User: The target is a glycosyltransferase family 2 protein from Bacteroides graminisolvens: MTKWYTKYLEVFEKPIDSVPEQTVNEVRKKLMALQSKEPVVSVVLIAHNEETHLLACLWSLCDNTCPVPMEILTVNNNSTDKTTEVLDRLGATWFDEKLKGPGHARQCGLNHAKGKYHICIDADTMYPPHYIETHLKE

The starting design is a 71-residue minibinder: MKKRRIKVRREYDEDTGKYYLNVIIIEGDDIKRFRKELKSEPQPNAIRPVRVGDYLVLYYVDENNNAVVVD

Predicted structure:
């Protein structure tokens, strides 16, 4: 049985420049197509020095099967690596929060969220296809 | 032998106010112990890869908040 996370794991902890350009462009296309102008759910992702983790995370979110309109927002929180370059390469919607700490970053994301429902997630984690839908039912 | 057993346990440290993942890797008679600070608690059913030494350990958190090794 092929595990749902196998393809994301193959890019986990890899510099984005070492990932095939076709793969990066496909994720960019999927991520941008996922963003709704009128989202029901806002998925807020906090990133601090996640340059080698963001691709796997965001890719797994792009493959989610939740049927409602959504947006995925990323908050960059005091990164000193190539985190923002990766976000730009992937066409992510992101905001900068200079106040250090996950609480400030979460608040920044919630201040920009347009969705009725909010889900906060981590940039170093891979999410299964039904994750968002299951979380909304709570 | 290359047979590897991995055990993980989540820990809250009251002195630091932080969460850690305790990782034990057993390869025959060789036992290596790691303690890694967690940036946050993963949500149930999500897979977090964690680098400890030369190992990449996959874990998730079950419904009782216990860390469980994947493979």
């Amino acid at each position: 049985m092929t595990k749902w996370y196998t393809k994301y794991l193959e890019v986990f902890e890899k510099p984005i420049d070492s990932v095939p350009e076709q793969t990066v462009n496909e994720v960019r296309k999927k991520l941008m197509a996922l963003q709704s102008k009128e989202p029901v759910v806002s998925v807020v992702l906090i990133a601090h020095n996640e340059e080698t983790h963001l691709l796997a995370c965001l890719w797994s979110l792009c493959d989610n099967t939740c049927p409602v309109p959504m947006e995925i927002l990323t908050v960059n929180n005091n990164s000193t690596d190539k985190t923002t370059e990766v976000l730009d390469r992937l066409g992510a919607t992101w905001f900068d929060e200079k106040l250090k700490g996950p609480g400030h970053a979460r608040q920044c994301g919630l201040n920009h969220a347009k969705g009725k429902y909010h889900i906060c997630i981590d940039a170093d984690t891979m999410y299964p296809p039904h994750y968002i839908e299951t979380h909304l039912k709570e | 032998m290359k047979k590897r057993r991995i055990k993980v346990r989540r820990e809250y440290d009251e002195d630091t106010g932080k969460y850690y993942l305790n990782v034990i890797i057993i390869e025959g008679d060789d036992i290596k112990r790691f303690r890694k600070e967690l940036k946050s608690e993963p949500q149930p059913n999500a897979i977090r890869p964690v680098r400890v030494g030369d190992y990449l350990v996959l874990y998730y958190v079950d419904e009782n908040n216990n860390a469980v090794v994947v493979d």

Where does it sit?

Advisor: Its site includes a hydrophobic patch (target Trp4, Tyr5, Leu9, Phe12 and Met126) and acidic loop residues (target Glu13, Glu50, Asp122 and Asp124). All structures and binding changes here are computed, not measured in a lab.

User: Is the binder's P44K variant stronger?

Advisor: Yes, it is predicted to be, and it becomes the current lead. Loop residue Pro44 only grazes target Tyr131, and lysine adds just a brush with target His135, which hardly explains the gain.

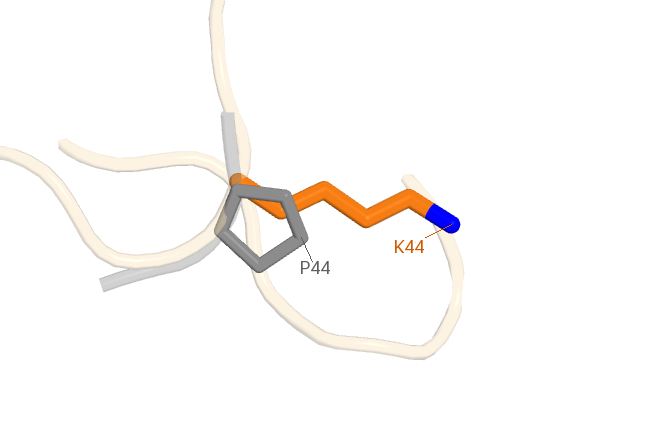
P44K, with no target residue close enough to draw; close-ups show old side chains in gray, new ones in orange and target residues in blue. The close-ups each come from a single predicted structure, whose polar contacts are dashed; some don't hold up in repeat predictions, and the text doesn't count them.

User: How does A46H/L56I fare against the current lead?

Advisor: Far worse, as modelled. In the binder's loop, His46 keeps alanine's packing on target Tyr131 but loses Tyr127. On strand 5, Ile56 gives up leucine's contact with target Phe12. The pose shifts, breaking binder Ile47's backbone hydrogen bond to target Met126. Either substitution could be responsible.

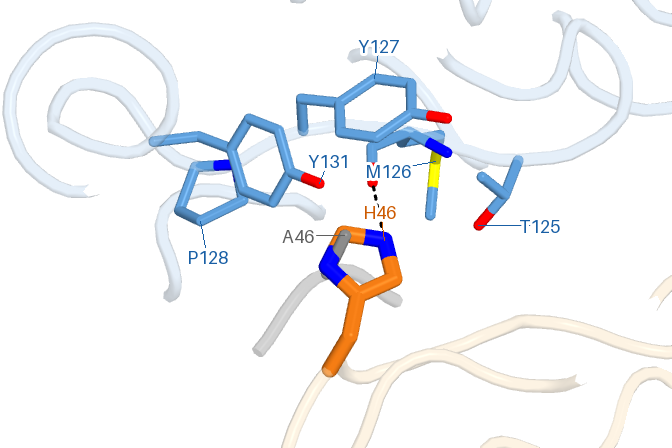
A46H beside target Met126, Tyr127 and Tyr131.

User: Is K44A/P49L favourable?

Advisor: No, it is predicted to be highly unfavourable, with no reliable placement on the target. Binder Lys44 has little contact to lose, but Pro49, on strand 4, nestles against target Leu9, Phe12 and Met126. Leucine may fit that spot poorly, though it is not tested alone.

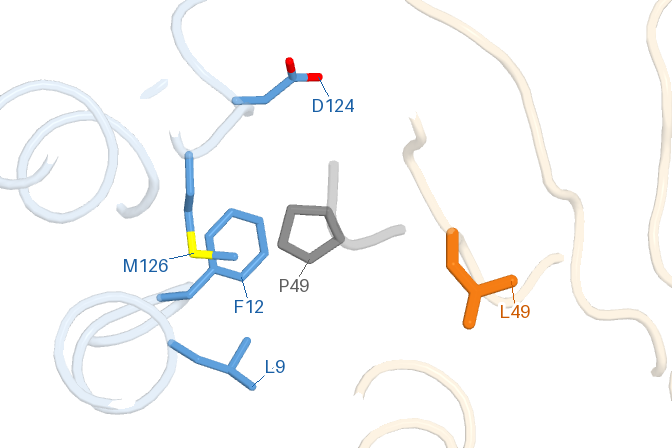
P49L laid onto the earlier pose, with target Leu9, Phe12 and Met126.

User: Does binding survive Q43Y/R51H intact?

Advisor: No, predicted binding weakens sharply, and the pose is uncertain. In the current lead, binder Gln43 hydrogen-bonds to target Cys120's backbone, and binder Arg51 forms a salt bridge with target Glu13. Histidine, shorter and mostly neutral, probably cannot replace that bridge.

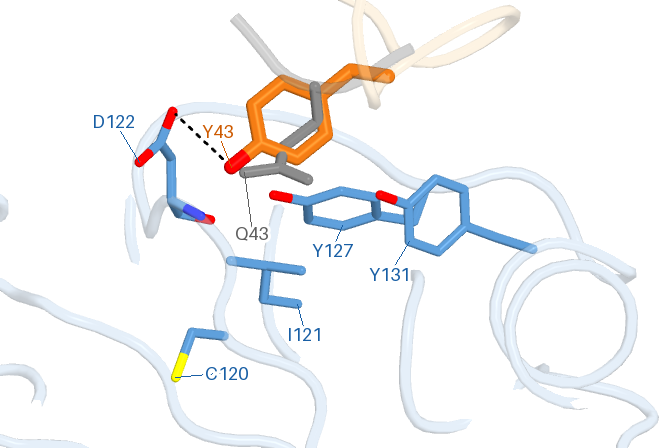
Q43Y near target Cys120, Ile121 and Tyr127.

User: Which way does binding move with D15K/E63D?

Advisor: Upward, in the prediction, so this becomes the current lead. Neither binder loop position touches the target steadily before or after, leaving the gain unexplained.

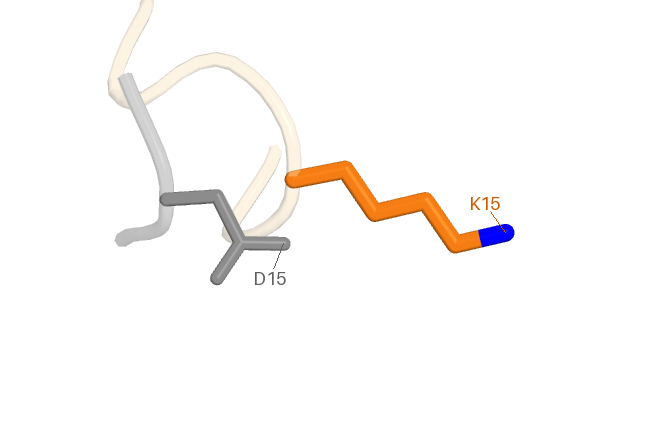
D15K, with no target residue within drawing range.

User: Does R10P/D30K/V52F/V69A leave binding unchanged?

Advisor: No, computed binding goes up, and all four are carried forward. These strand positions stay off the interface, although binder Asp71 gains a backbone hydrogen bond to target Lys3. No single substitution can be credited.

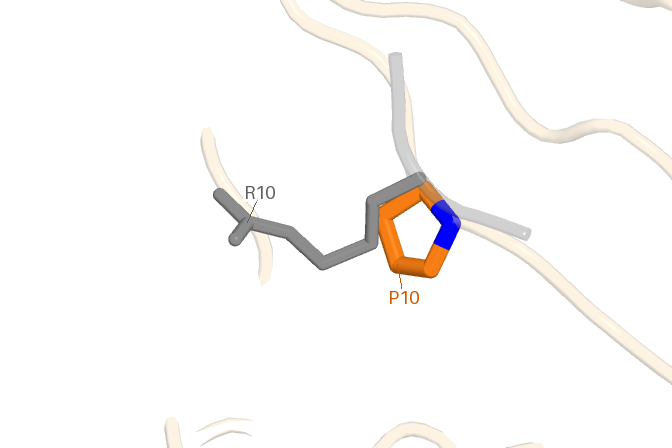
R10P, with no target residue near enough to show.

User: Is the K7I variant a stronger binder?

Advisor: No, it is expected to bind about as well, and is not kept. Neither side chain, on binder strand 1, engages the target.

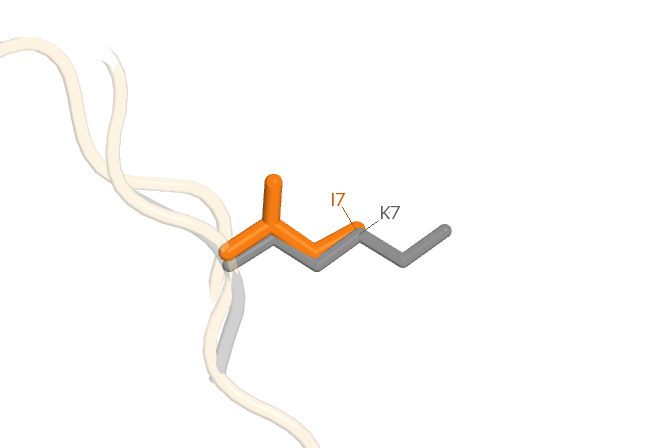
K7I, with no target residue close enough to draw.

User: How does V23A compare with the current lead?

Advisor: About equally in the prediction, so the lead stays. This strand 2 position has no steady target contact either way. Binder Asp71's bond to target Lys3 disappears, suggesting that it matters little.

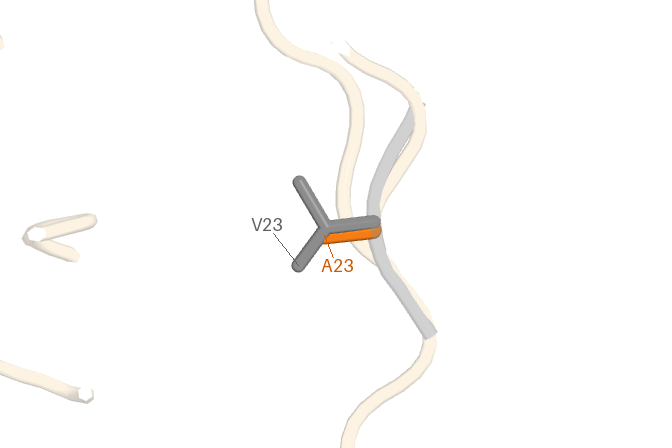
V23A, with no target residue in range.

User: Is R48K/L56T a favourable change?

Advisor: No, the predicted loss is large. On binder strand 4, Lys48 preserves arginine's salt bridges to target Asp122 and Asp124 and its hydrogen bond to Thr125, but not its packing on Asp124. The smaller, polar Thr56 loses target Phe12. Keeping the charge is not enough here, perhaps because packing suffers at both positions.

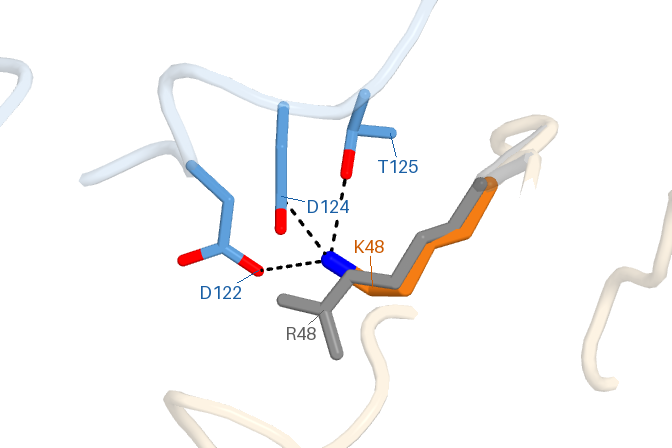
R48K with target Asp122, Asp124 and Thr125.

User: Does binding survive I47N?

Advisor: No, modelled binding falls steeply, and no dependable pose emerges. The binder's loop residue Ile47 lies against target Trp4, Tyr5 and Met126. A small polar amide is probably a poor match for those greasy side chains.

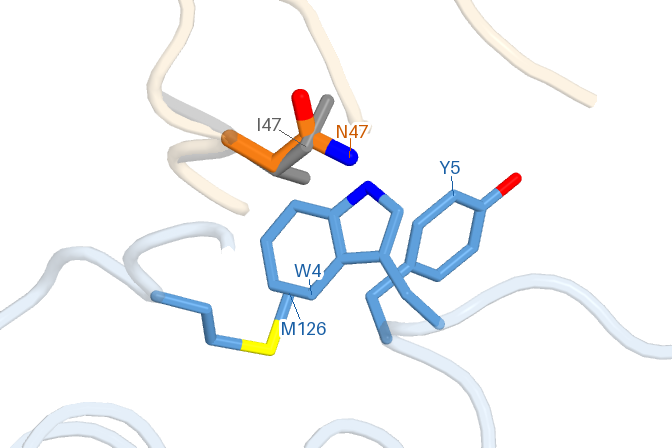
I47N at target Trp4, Tyr5 and Met126.

User: In which direction does Q43P/Y59F take binding?

Advisor: Predicted binding improves, making this the current lead. Binder Pro43 trades glutamine's hydrogen bonds to target Cys120 and Tyr127 for packing on Thr125, while binder Lys39 gains packing on target Glu50. Position 59, on strand 5, stays out of contact. Proline may steady the loop, but the trial does not separate the two substitutions.

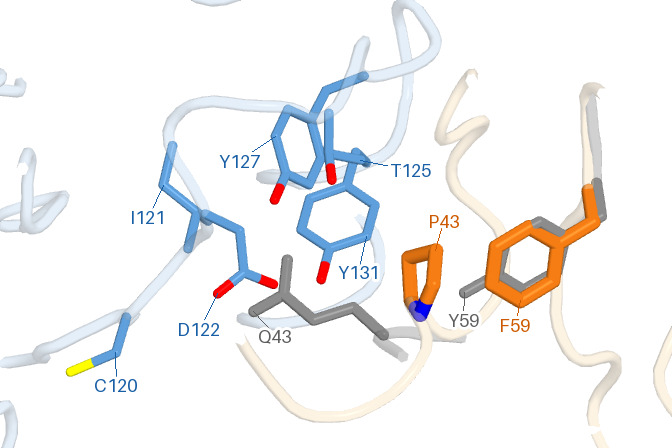
Q43P/Y59F with target Cys120, Asp122, Thr125 and Tyr127.

User: Is binding unchanged by L58I?

Advisor: No, it is predicted to go down. On binder strand 5, Leu58 touches target Tyr5 and Leu9, whereas isoleucine reaches only Leu9. Binder Arg51 also loses packing on target Glu13. The two side chains are isomers, so shape appears to matter.

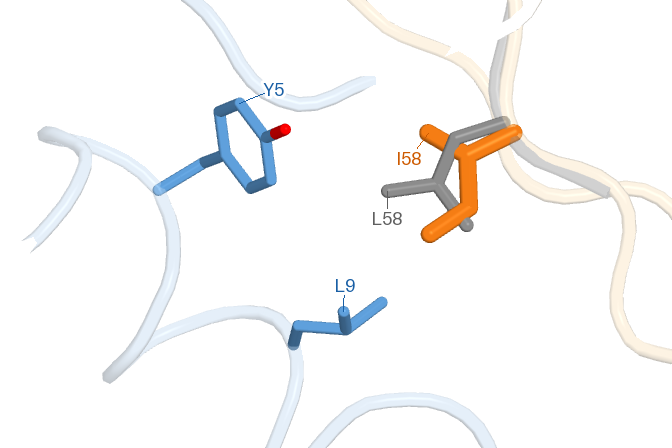
L58I beside target Tyr5 and Leu9.

User: Is the E41Q/I47R variant stronger?

Advisor: No, it is modelled as weaker. Binder loop position 41 skims target Asp122 either way. Arg47 keeps isoleucine's packing on target Trp4 and Tyr5 and the backbone bond to Met126, but stops packing on Met126. Binder Ala46 also loses target Tyr131. Arginine's long stem may only partly replace a hydrophobic side chain.

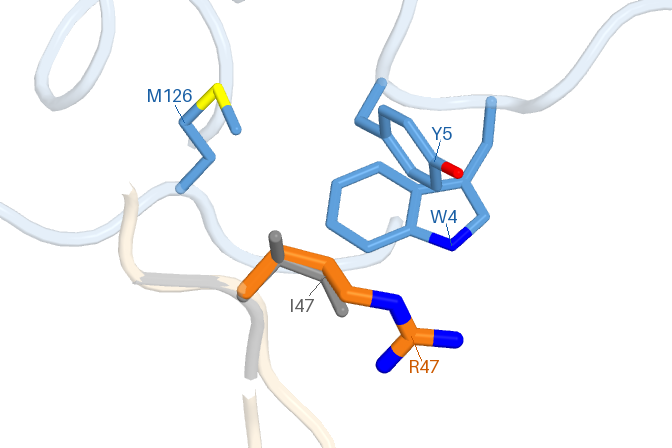
I47R against target Trp4, Tyr5 and Met126.

User: How does K39Y/R48Y fare?

Advisor: Far worse than the current lead, by prediction. The binder's loop residue Lys39 has a salt bridge to target Glu50 and hydrogen bonds to the backbone of His48 and Asn49. Tyrosine instead packs on target Ile46, His48 and Pro102 and bonds to Asn77. Binder Tyr48 hydrogen-bonds to target Asp124 but forfeits arginine's salt bridges. The new contacts apparently cannot offset the lost charge pairing.

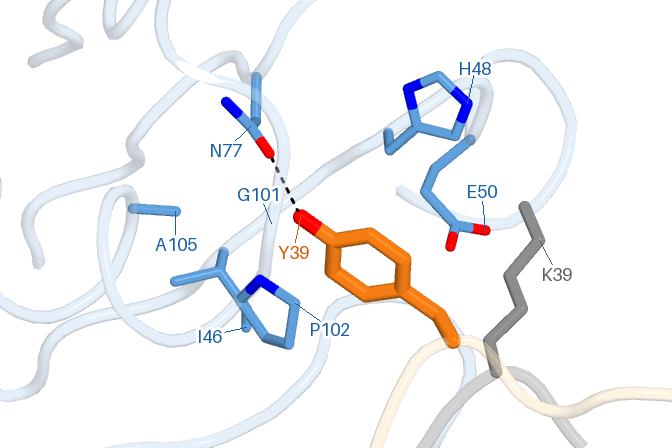
K39Y among target Ile46, His48, Glu50, Asn77 and Pro102.

User: Is R48H/L56F favourable?

Advisor: No, computed binding drops a long way. Binder His48 hydrogen-bonds to target Asp124's backbone and to Thr125, but forms no salt bridges. Binder Phe56 packs on target Phe12 and Glu13, improving on leucine's now marginal contacts, while binder Lys39 loosens its hold. The missing charge at 48 is a plausible cause.

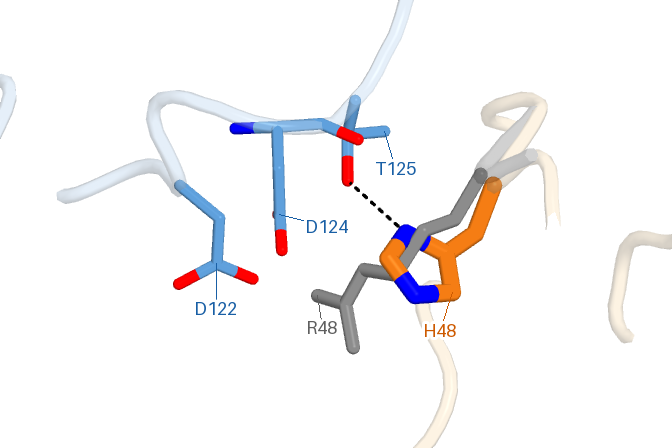
R48H with target Asp122, Asp124 and Thr125.

User: Does binding come through I47N/R51Y intact?

Advisor: No, it is predicted to weaken greatly. Binder Asn47 keeps target Trp4 and the backbone bond to Met126, but no longer packs on Tyr5 or Met126. On binder strand 4, Tyr51 rests on target Phe12 and Glu13 without arginine's salt bridge. I47N alone does badly in an earlier lead, so tyrosine's share is unclear.

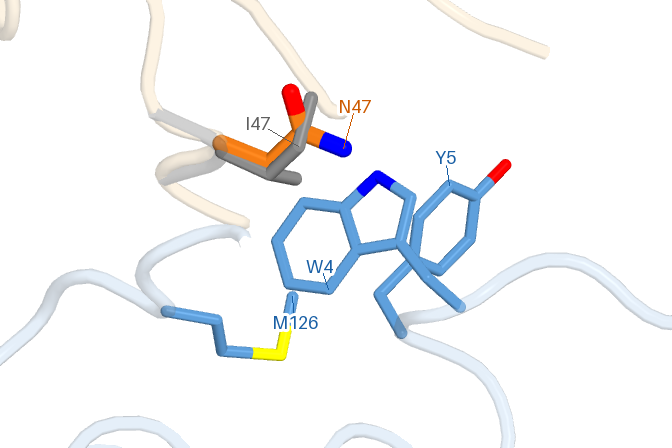
I47N next to target Trp4, Tyr5 and Met126.

User: Which design is best overall?

Advisor: The one carrying R10P/D15K/D30K/Q43P/P44K/V52F/Y59F/E63D/V69A has a confidently modelled interface and is predicted to bind far better than the start: MKKRRIKVRPEYDEKTGKYYLNVIIIEGDKIKRFRKELKSEPPKNAIRPVRFGDYLVLFYVDDNNNAVAVD

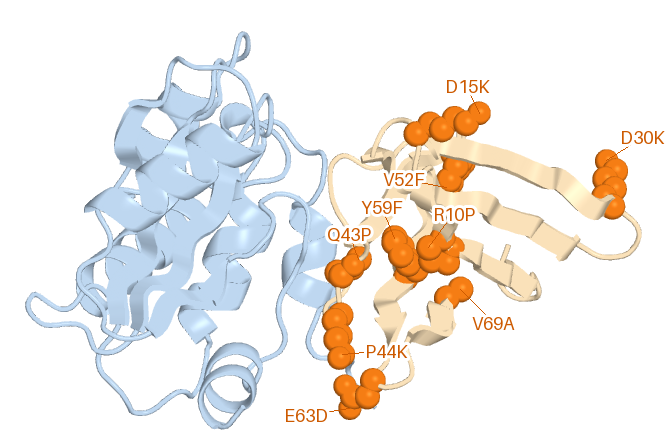
The final complex, with the target in pale blue, the binder in pale orange and side chains that differ from the start as orange spheres.

User: What does this target want from a binder?

Advisor: The predictions favor hydrophobic side chains of the right shape on the target's Trp4, Tyr5, Leu9, Phe12 and Met126: binder Ile47, Pro49 and Leu58, with Ile47's backbone bonded to Met126. Around them, they favor positive charges, with binder Lys39 at target Glu50, Arg48 at Asp122 and Asp124, and Arg51 at Glu13. Compact binder residues, Pro43 and Ala46, suit target Thr125, Tyr127 and Tyr131.

They disfavor polar residues at binder position 47, isoleucine at 58, and replacing Lys39, Ala46, Arg48, Pro49, Arg51 or Leu56, although the evidence for those six comes only from paired substitutions. The predicted gains all come with that core left intact and changes made at its edge or away from the target.